Editing a minibinder against a bacterial DUF2267 protein

The target was a bacterial DUF2267 domain-containing protein, with this sequence: MKYDQFIKEVQMKIGFGSKDAALIATKATLETLGERLFNGEEKDVAAQLPRELGQYLNKVADRRTFGLDEFVQRVAFREGTDPNVARSHAKGVIGVLHKAVSDGEWDDILSQLPPDMKQFFA

The starting design was a 78-residue minibinder: MTELDKLMEEYAKLFKKVKNDESISEEKKDILYNGKLEIYLYKWYYEKLNPGKDKKPREEKLEQIRENLKEVKEILSQ

Predicted starting complex, target first:
């Protein structure tokens, strides 16, 4: 999936937002996902994305284990939105990410996530 | 306004000052951003665990945040 297609799909999934809003949501969600993935999984995901988006997964050097509630708070902080808005945006971005990566890569992402995040990603 | 709120505001002022400054490396901007995020998350966890507003943040954590802010200011000044 190409960069412009990814952002357009995010824009459609998060509602009446601008292209800039879709980019902000994509950046916030992918950077936060990059904080949660480890053992090189973030690089494997980035290799299946356009370079402009893959760099967000690889930006963070300090990785942590956290669940869904903290994931949403981190996205909200990055977007400058309240957590309910950030939750909805993250769901949309993750849905487009699922379409953009292979089934094998998606399963690898899910294998690293706690149950609440697996359910949210599904 | 709590001391935690004042520390968050200091981070926000620094970030606003440097955010578009091309002479400051992305690494240094990331250090500042991550410091701000840490305070945001700590406040969120603190409020979640202590719903009453009478409880104060732990002094040990406030001291850690003060020292991190001092270090960030030194890094930005080179």
């Amino acid at each position: 999936m190409k960069y412009d297609q990814f952002i357009k799909e995010v824009q459609m999934k998060i509602g009446f937002g601008s292209k800039d809003a879709a980019l902000i949501a994509t950046k916030a969600t992918l950077e936060t996902l990059g904080e949660r993935l480890f053992n090189g999984e973030e690089k494997d995901v980035a290799a299946q994305l356009p370079r402009e988006l893959g760099q967000y997964l690889n930006k963070v050097a300090d990785r942590r284990t956290f669940g869904l509630d903290e994931f949403v708070q981190r996205v909200a902080f990055r977007e400058g939105t309240d957590p309910n808005v950030a939750r909805s945006h993250a769901k949309g971005v993750i849905g487009v990410l699922h379409k953009a990566v292979s089934d094998g890569e998606w399963d690898d992402i899910l294998s690293q996530l706690p149950p609440d995040m697996k359910q949210f990603f599904a | 306004m709590t001391e935690l709120d004042k520390l968050m505001e200091e981070y926000a002022k620094l970030f606003k000052k440097v955010k578009n400054d091309e002479s400051i490396s992305e690494e240094k901007k990331d250090i500042l951003y991550n410091g701000k995020l840490e305070i945001y998350l700590y406040k969120w966890y603190y409020e979640k665990l202590n719903p009453g507003k009478d409880k104060k943040p732990r002094e040990e954590k406030l001291e850690q945040i003060r020292e991190n802010l001092k270090e960030v200011k030194e890094i930005l000044s080179q």

All structures and outcomes described here were computationally predicted, not measured.

The first variant changed tyrosine 33 to leucine, lysine 36 to asparagine and tyrosine 40 to leucine, all on the binder's second helix. The three original residues lay against the target's Phe77, with Tyr33 also touching its Arg78 and Tyr40 hydrogen bonding to its Gln73. The result was a large loss of predicted affinity, and the starting design stayed as the working design. The variant could not be placed reliably on the target, perhaps because too much of the cover around Phe77 went at once.

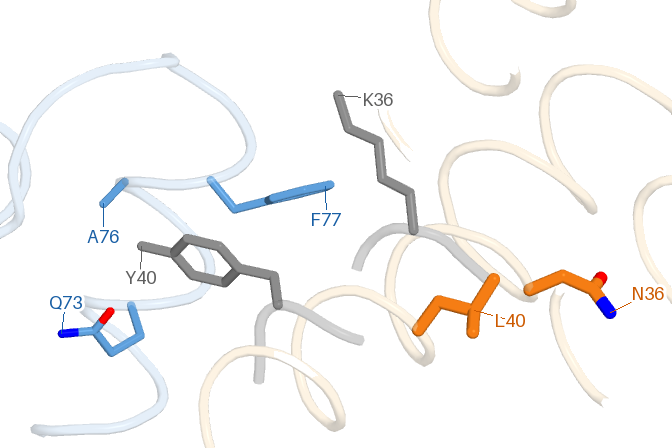
Tyrosine 40 to leucine and lysine 36 to asparagine, overlaid on the earlier pose near the target's Gln73 and Phe77, with old side chains gray, new ones orange and target residues blue. Each close-up shows one of several predicted models, with close polar atoms joined by dashes; the discussion ignores those that don't recur across predictions.

The next variant changed lysine 36 to tyrosine and leucine 37 to lysine, two more edits to side chains resting on the target's Phe77. Put simply, the pair was predicted to make the binder stick far less tightly, and it was dropped. No dependable pose emerged. A positive charge in place of a greasy leucine plausibly suited this patch poorly, though the edits were not separated.

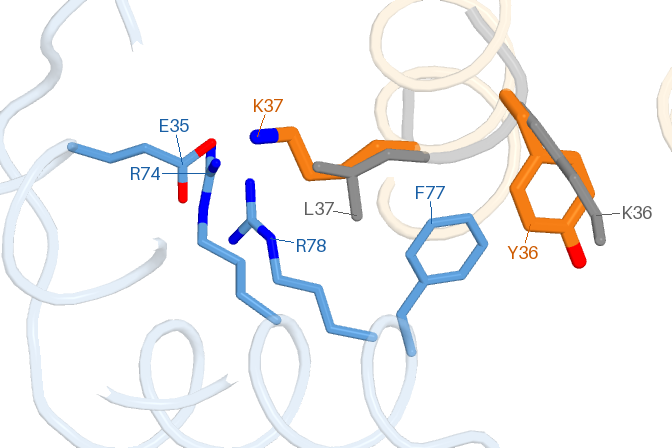
Leucine 37 to lysine and lysine 36 to tyrosine, overlaid on the earlier pose near the target's Arg74, Phe77 and Arg78.

A single edit then changed leucine 41 to isoleucine, where the leucine had touched only the target's Arg74. Predicted engagement with the target intensified, and this became the working design. Ile41 reached Glu70 and Gln73 as well as Arg74. The binder's Glu38 also gained a salt bridge to Arg74, while coming near the target's like-charged Glu35. Isoleucine branches closer to the backbone than leucine, which may have fitted it better against the target helix.

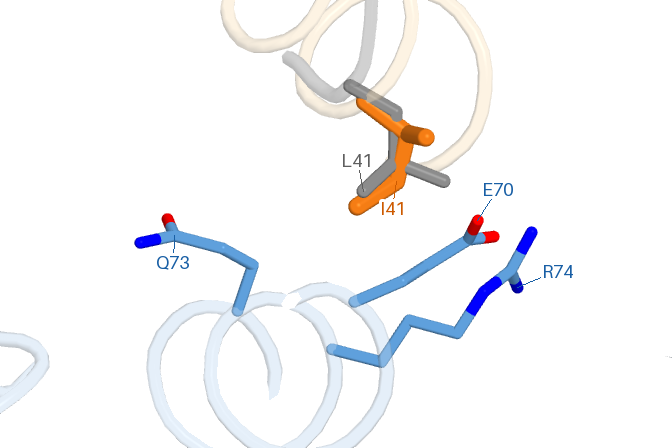
Leucine 41 to isoleucine, with the target's Glu70, Gln73 and Arg74.

Tyrosine 40 to methionine came next, with isoleucine 41 to glutamate. Between them, the old residues covered the target's Glu70, Gln73, Arg74 and Phe77. Carrying both edits, the binder formed a much weaker predicted interaction than the working design, and neither was kept. Its position on the target became uncertain. Methionine lacks tyrosine's hydroxyl, and glutamate would put a negative charge beside Glu70, so either could have done harm.

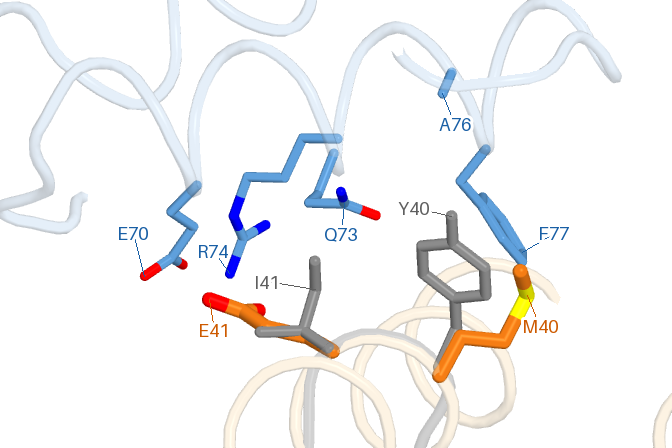
Isoleucine 41 to glutamate and tyrosine 40 to methionine, overlaid on the earlier pose near the target's Glu70, Gln73, Arg74 and Phe77.

On the binder's third helix, glutamate 71, which had no lasting contact with the target, was changed to lysine. Once this edit was made, the modelled interaction was strengthened, and the lysine was carried forward. Lys71 stayed clear of the target too, so the contacts did not explain the gain.

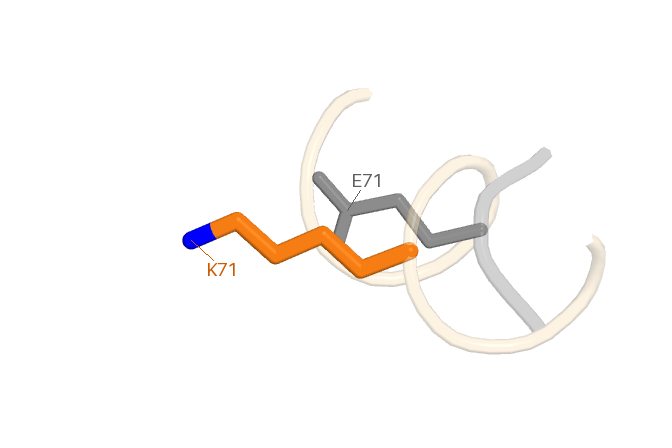
Glutamate 71 to lysine, with no target residue near enough to draw.

Another variant changed isoleucine 41 to methionine, at the spot facing the target's Glu70, Gln73 and Arg74. Compared with the working design, it produced looser predicted binding, so isoleucine stayed. Met41 touched the same three residues, and the binder even added contacts from Asp30 to the target's Lys59 and from Tyr33 to its Arg78. A compact, stiff side chain may have served better here than a flexible one.

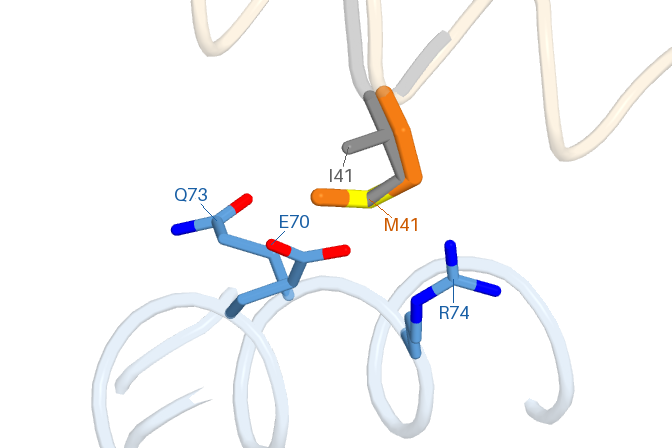
Isoleucine 41 to methionine, with the target's Glu70, Gln73 and Arg74.

Glutamate 38 to tryptophan was then paired with tryptophan 44 to lysine. Glu38 had formed salt bridges with the target's Arg64 and Arg74, while Trp44 lay across its Asp69, Glu70 and Gln73. Predicted affinity fell sharply, and the variant was discarded. No trustworthy bound arrangement was found. Removing both an acid between two arginines and a broad aromatic surface was probably more than the interface could absorb.

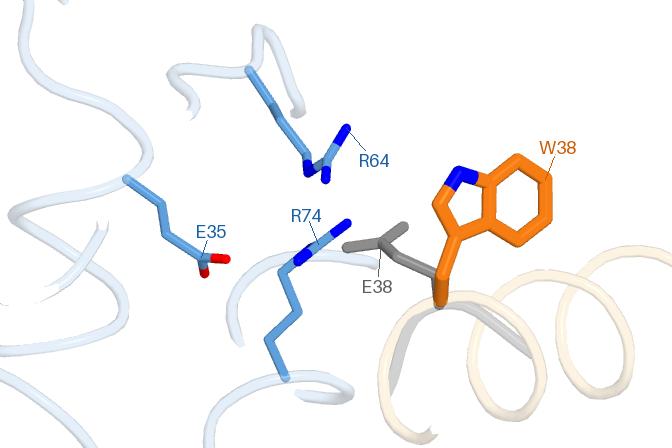
Glutamate 38 to tryptophan, overlaid on the earlier pose near the target's Glu35, Arg64 and Arg74.

The following variant changed glutamate 38 to isoleucine and tyrosine 45 to tryptophan. Glu38 held its two salt bridges, and Tyr45 rested on the target's Glu70 and hydrogen bonded to it. The binder was expected to stick much less tightly, and the edits were set aside. Trp45 kept both kinds of contact with Glu70, whereas Ile38 lost touch with the target. That pointed toward the missing salt bridges, although the bulkier tryptophan may have contributed.

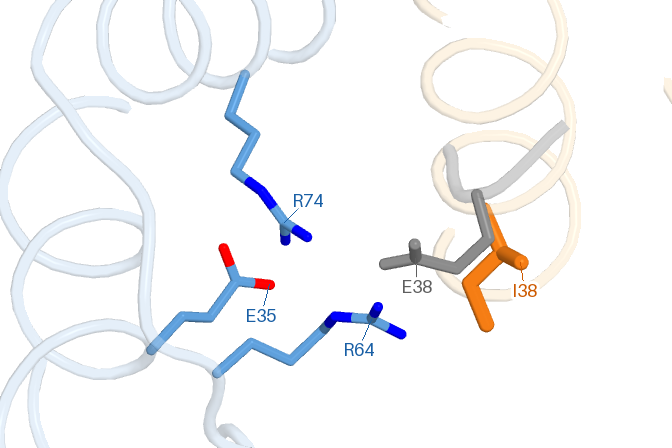
Glutamate 38 to isoleucine, with the target's Glu35, Arg64 and Arg74.

Glutamate 38 to methionine was tried with tyrosine 40 to serine, replacing the partner of the target's two arginines and the ring that lay on its Gln73 and Phe77. Engagement faded in the prediction, leaving the working design unchanged. Met38 made no stable contact, and Ser40 touched only Phe77. The binder's Trp44 took over the hydrogen bond to Gln73, and both it and Ile41 reached Phe77, but Tyr33 lost Phe77 and Ile41 lost Gln73. This reshuffling apparently could not replace what had been removed.

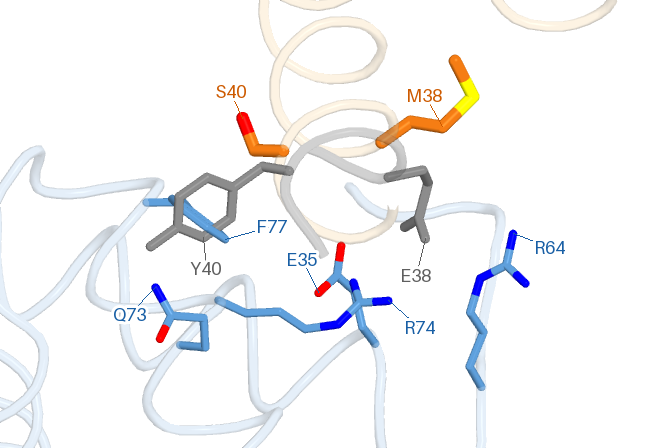
Tyrosine 40 to serine and glutamate 38 to methionine, with the target's Arg64, Gln73, Arg74 and Phe77.

Three edits followed together: glutamate 22 to proline in a loop, isoleucine 39 to valine, and isoleucine 41 to leucine. Of the old residues, only Ile41 was in regular contact with the target. The modelled interaction was weaker than that of the working design, and the set was rejected. Leu41 again touched only the target's Arg74. The binder's Asp30 lost its salt bridge to Lys59, and its Leu37 came away from Arg74. Since leucine had already compared poorly with isoleucine at 41, it was the likeliest cause.

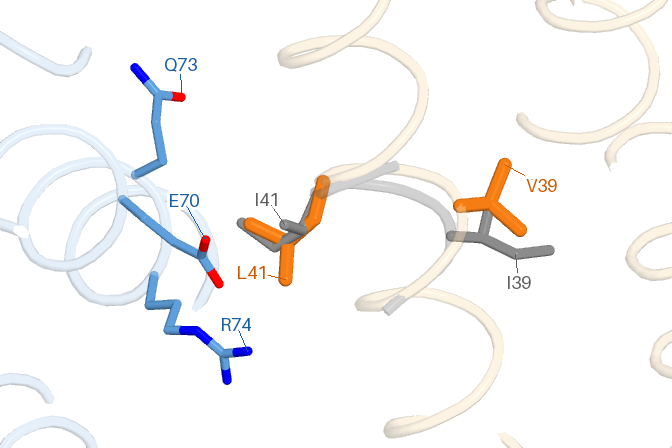
Isoleucine 41 to leucine and isoleucine 39 to valine, with the target's Glu70, Gln73 and Arg74.

Next, aspartate 30, which formed a salt bridge with the target's Lys59, was changed to isoleucine. This undermined the predicted interaction, and the aspartate was retained. Ile30 found no consistent partner. With no other edit involved, the result suggested that the charge pair at this end of the helix was useful.

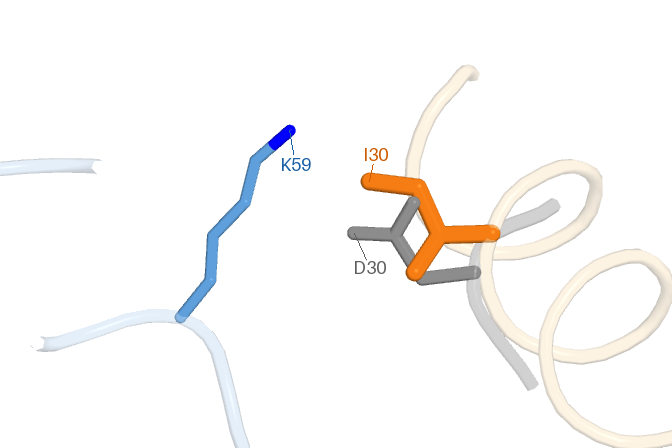
Aspartate 30 to isoleucine, with the target's Lys59.

Threonine 2 to serine, near the binder's N-terminus, was combined with isoleucine 39 to valine. Neither old residue had a persistent contact with the target. The pair produced tighter predicted binding than the working design and was adopted. The new residues did not engage the target either, which left the gain unexplained and impossible to assign to one edit.

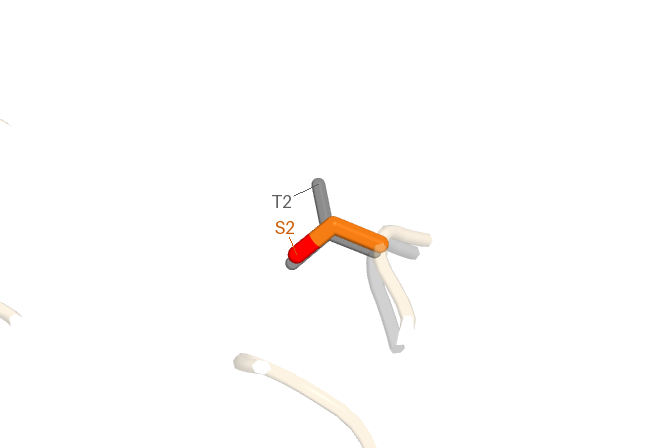
Threonine 2 to serine, with no target residue within drawing range.

The next variant changed tyrosine 33 to methionine, lysine 36 to tyrosine and glutamate 59 to alanine. Tyr33 and Lys36 both touched the target's Phe77, with Tyr33 also hydrogen bonding to its backbone, while Glu59 on the third helix had no regular partner. Predicted affinity rose, and all three edits entered the working design. Met33 and Tyr36 both lay against Phe77, although the backbone hydrogen bond was gone and the binder's Glu38 no longer nestled against the target's Arg64. Uncharged side chains may have suited the phenyl ring, but no edit was isolated. The result did make the lysine at 37 the stronger suspect in the earlier variant that also carried Tyr36.

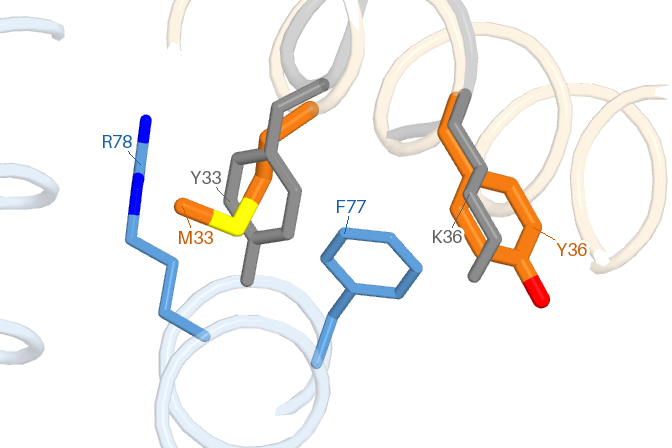
Tyrosine 33 to methionine and lysine 36 to tyrosine, with the target's Phe77 and Arg78.

Lysine 48, salt bridged to the target's Asp69, was then changed to arginine. The binder was predicted to stick about as tightly as before, and the edit was not taken up. Arg48 kept the charge but did not hold the bridge, which implied that this pairing contributed little.

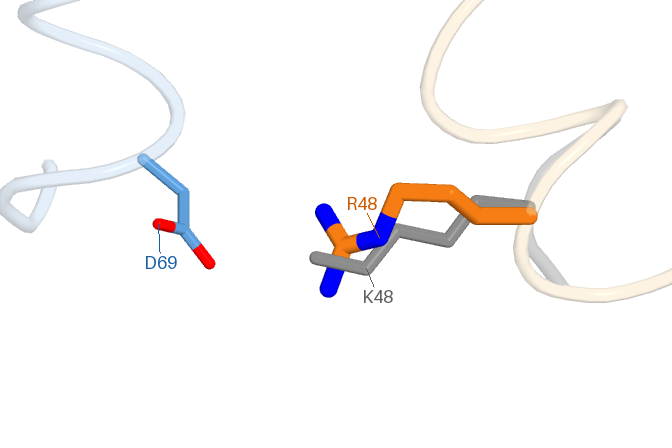
Lysine 48 to arginine, with the target's Asp69.

Tyrosine 36 to valine came with isoleucine 41 to alanine. The tyrosine had touched the target's Phe77, and the isoleucine its Glu70, Gln73 and Arg74. Modelled engagement faded severely, and both edits were dropped. The binder no longer settled into a credible pose. Both side chains had shrunk, and given how sensitive position 41 had been, the alanine may well have left a gap there.

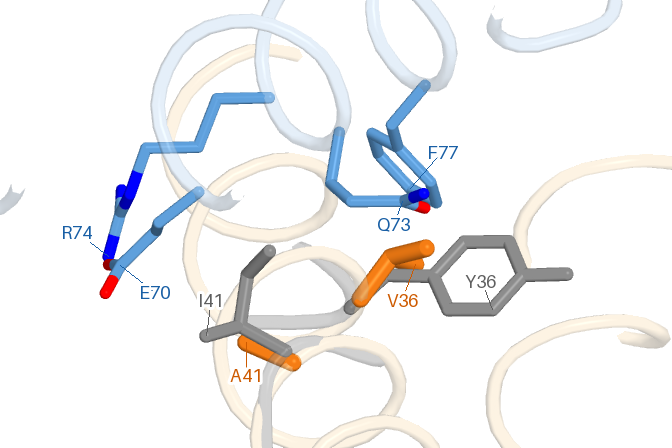
Isoleucine 41 to alanine and tyrosine 36 to valine, overlaid on the earlier pose near the target's Glu70, Gln73, Arg74 and Phe77.

Tyrosine 36 to leucine, on its own, replaced the ring lying on the target's Phe77. The predicted interaction roughly matched that of the working design, which kept its tyrosine. Leu36 only grazed Phe77, but Phe15 from the binder's first helix now touched it, perhaps making up the difference. The binder's Asp30 also gained a salt bridge to the target's Lys27 and came near its like-charged Glu31.

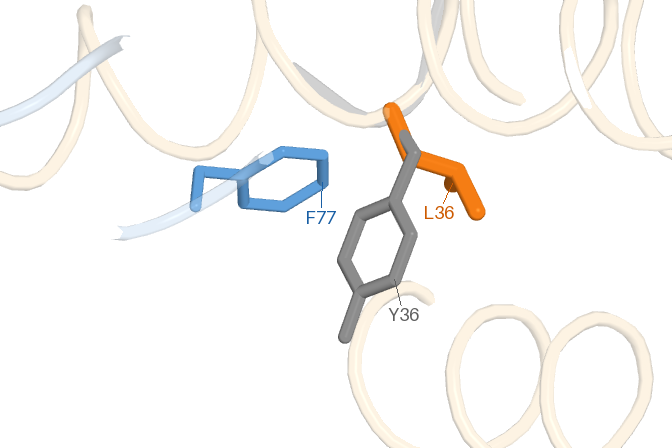
Tyrosine 36 to leucine, with the target's Phe77.

Tyrosine 36 to arginine put a charged side chain at the same contact with the target's Phe77. The computed interaction was weakened, and tyrosine remained. Arg36 still touched Phe77, so the contacts alone did not account for the loss. A positive charge may have been less welcome near a target surface that already carried Arg74 and Arg78.

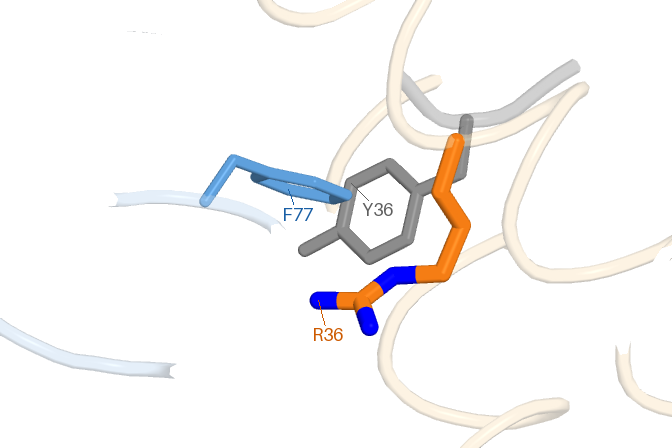
Tyrosine 36 to arginine, with the target's Phe77.

Tyrosine 36 to leucine was then combined with tyrosine 42 to serine. Tyr36 lay on the target's Phe77, while Tyr42 had no sustained contact. Compared with the working design, the pair produced tighter predicted binding, and both edits were kept. Leu36 again just brushed Phe77 while the binder's Phe15 met the ring. Asn34 gained a hydrogen bond to the target's Arg78, and Lys48 lost its bridge to Asp69. Because the leucine alone had been neutral, the serine seemed to make the difference, at least in this pairing. Ser42 did not engage the target, so its effect was presumably indirect.

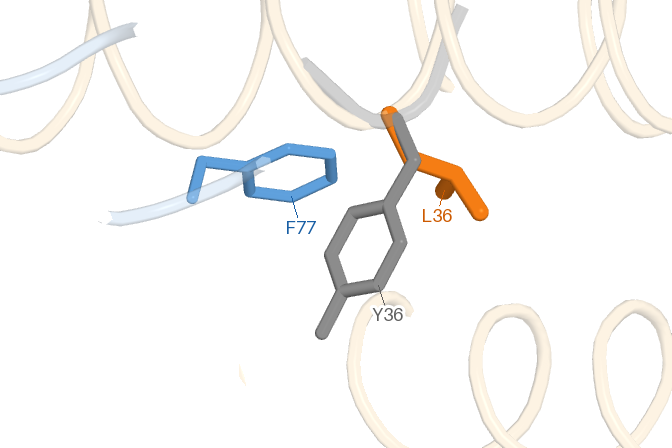
Tyrosine 36 to leucine, in the variant that also carried Ser42, with the target's Phe77.

That variant was the best design overall, with a confidently modelled interface and far better predicted binding than the start. It carried Ser2, Met33, Leu36, Val39, Ile41, Ser42, Ala59 and Lys71, in this sequence: MSELDKLMEEYAKLFKKVKNDESISEEKKDILMNGLLEVYISKWYYEKLNPGKDKKPRAEKLEQIRENLKKVKEILSQ

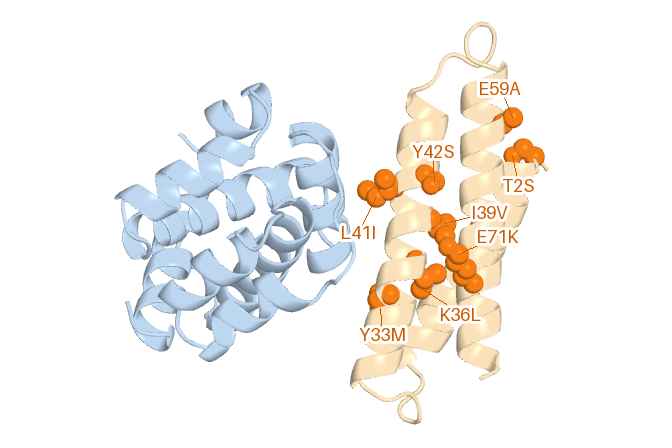
The whole final complex, with the target pale blue, the binder pale orange and the side chains that differ from the start shown as orange spheres.

For this target, the predictions favored a binder helix laid along the stretch from Asp69 to Arg78. The target's Phe77 was best surrounded by hydrophobic and aromatic side chains, here the binder's Phe15, Met33, Leu37 and Tyr40, with Tyr40 also hydrogen bonding to Gln73. At binder position 41, facing Glu70, Gln73 and Arg74, isoleucine beat both leucine and methionine. Beyond it, Trp44 covered the target's Asp69, Glu70 and Gln73, and Tyr45 hydrogen bonded to Glu70.

The predictions also favored acids opposite the target's basic residues: Asp30 for Lys59, and Glu38 for Arg64 and Arg74, despite the nearby Glu35. The binder's Asn34 offered a hydrogen bond to Arg78, while the salt bridge from Lys48 appeared dispensable. Position 36 accepted tyrosine or leucine but did less well with arginine. The edits to avoid were removing either acid, shrinking Tyr40 or Ile41, and putting charges at 37, 41 or 44, though most of these were seen only alongside other edits. Several predicted gains involved residues that made no direct contact, so positions away from the interface were worth varying too.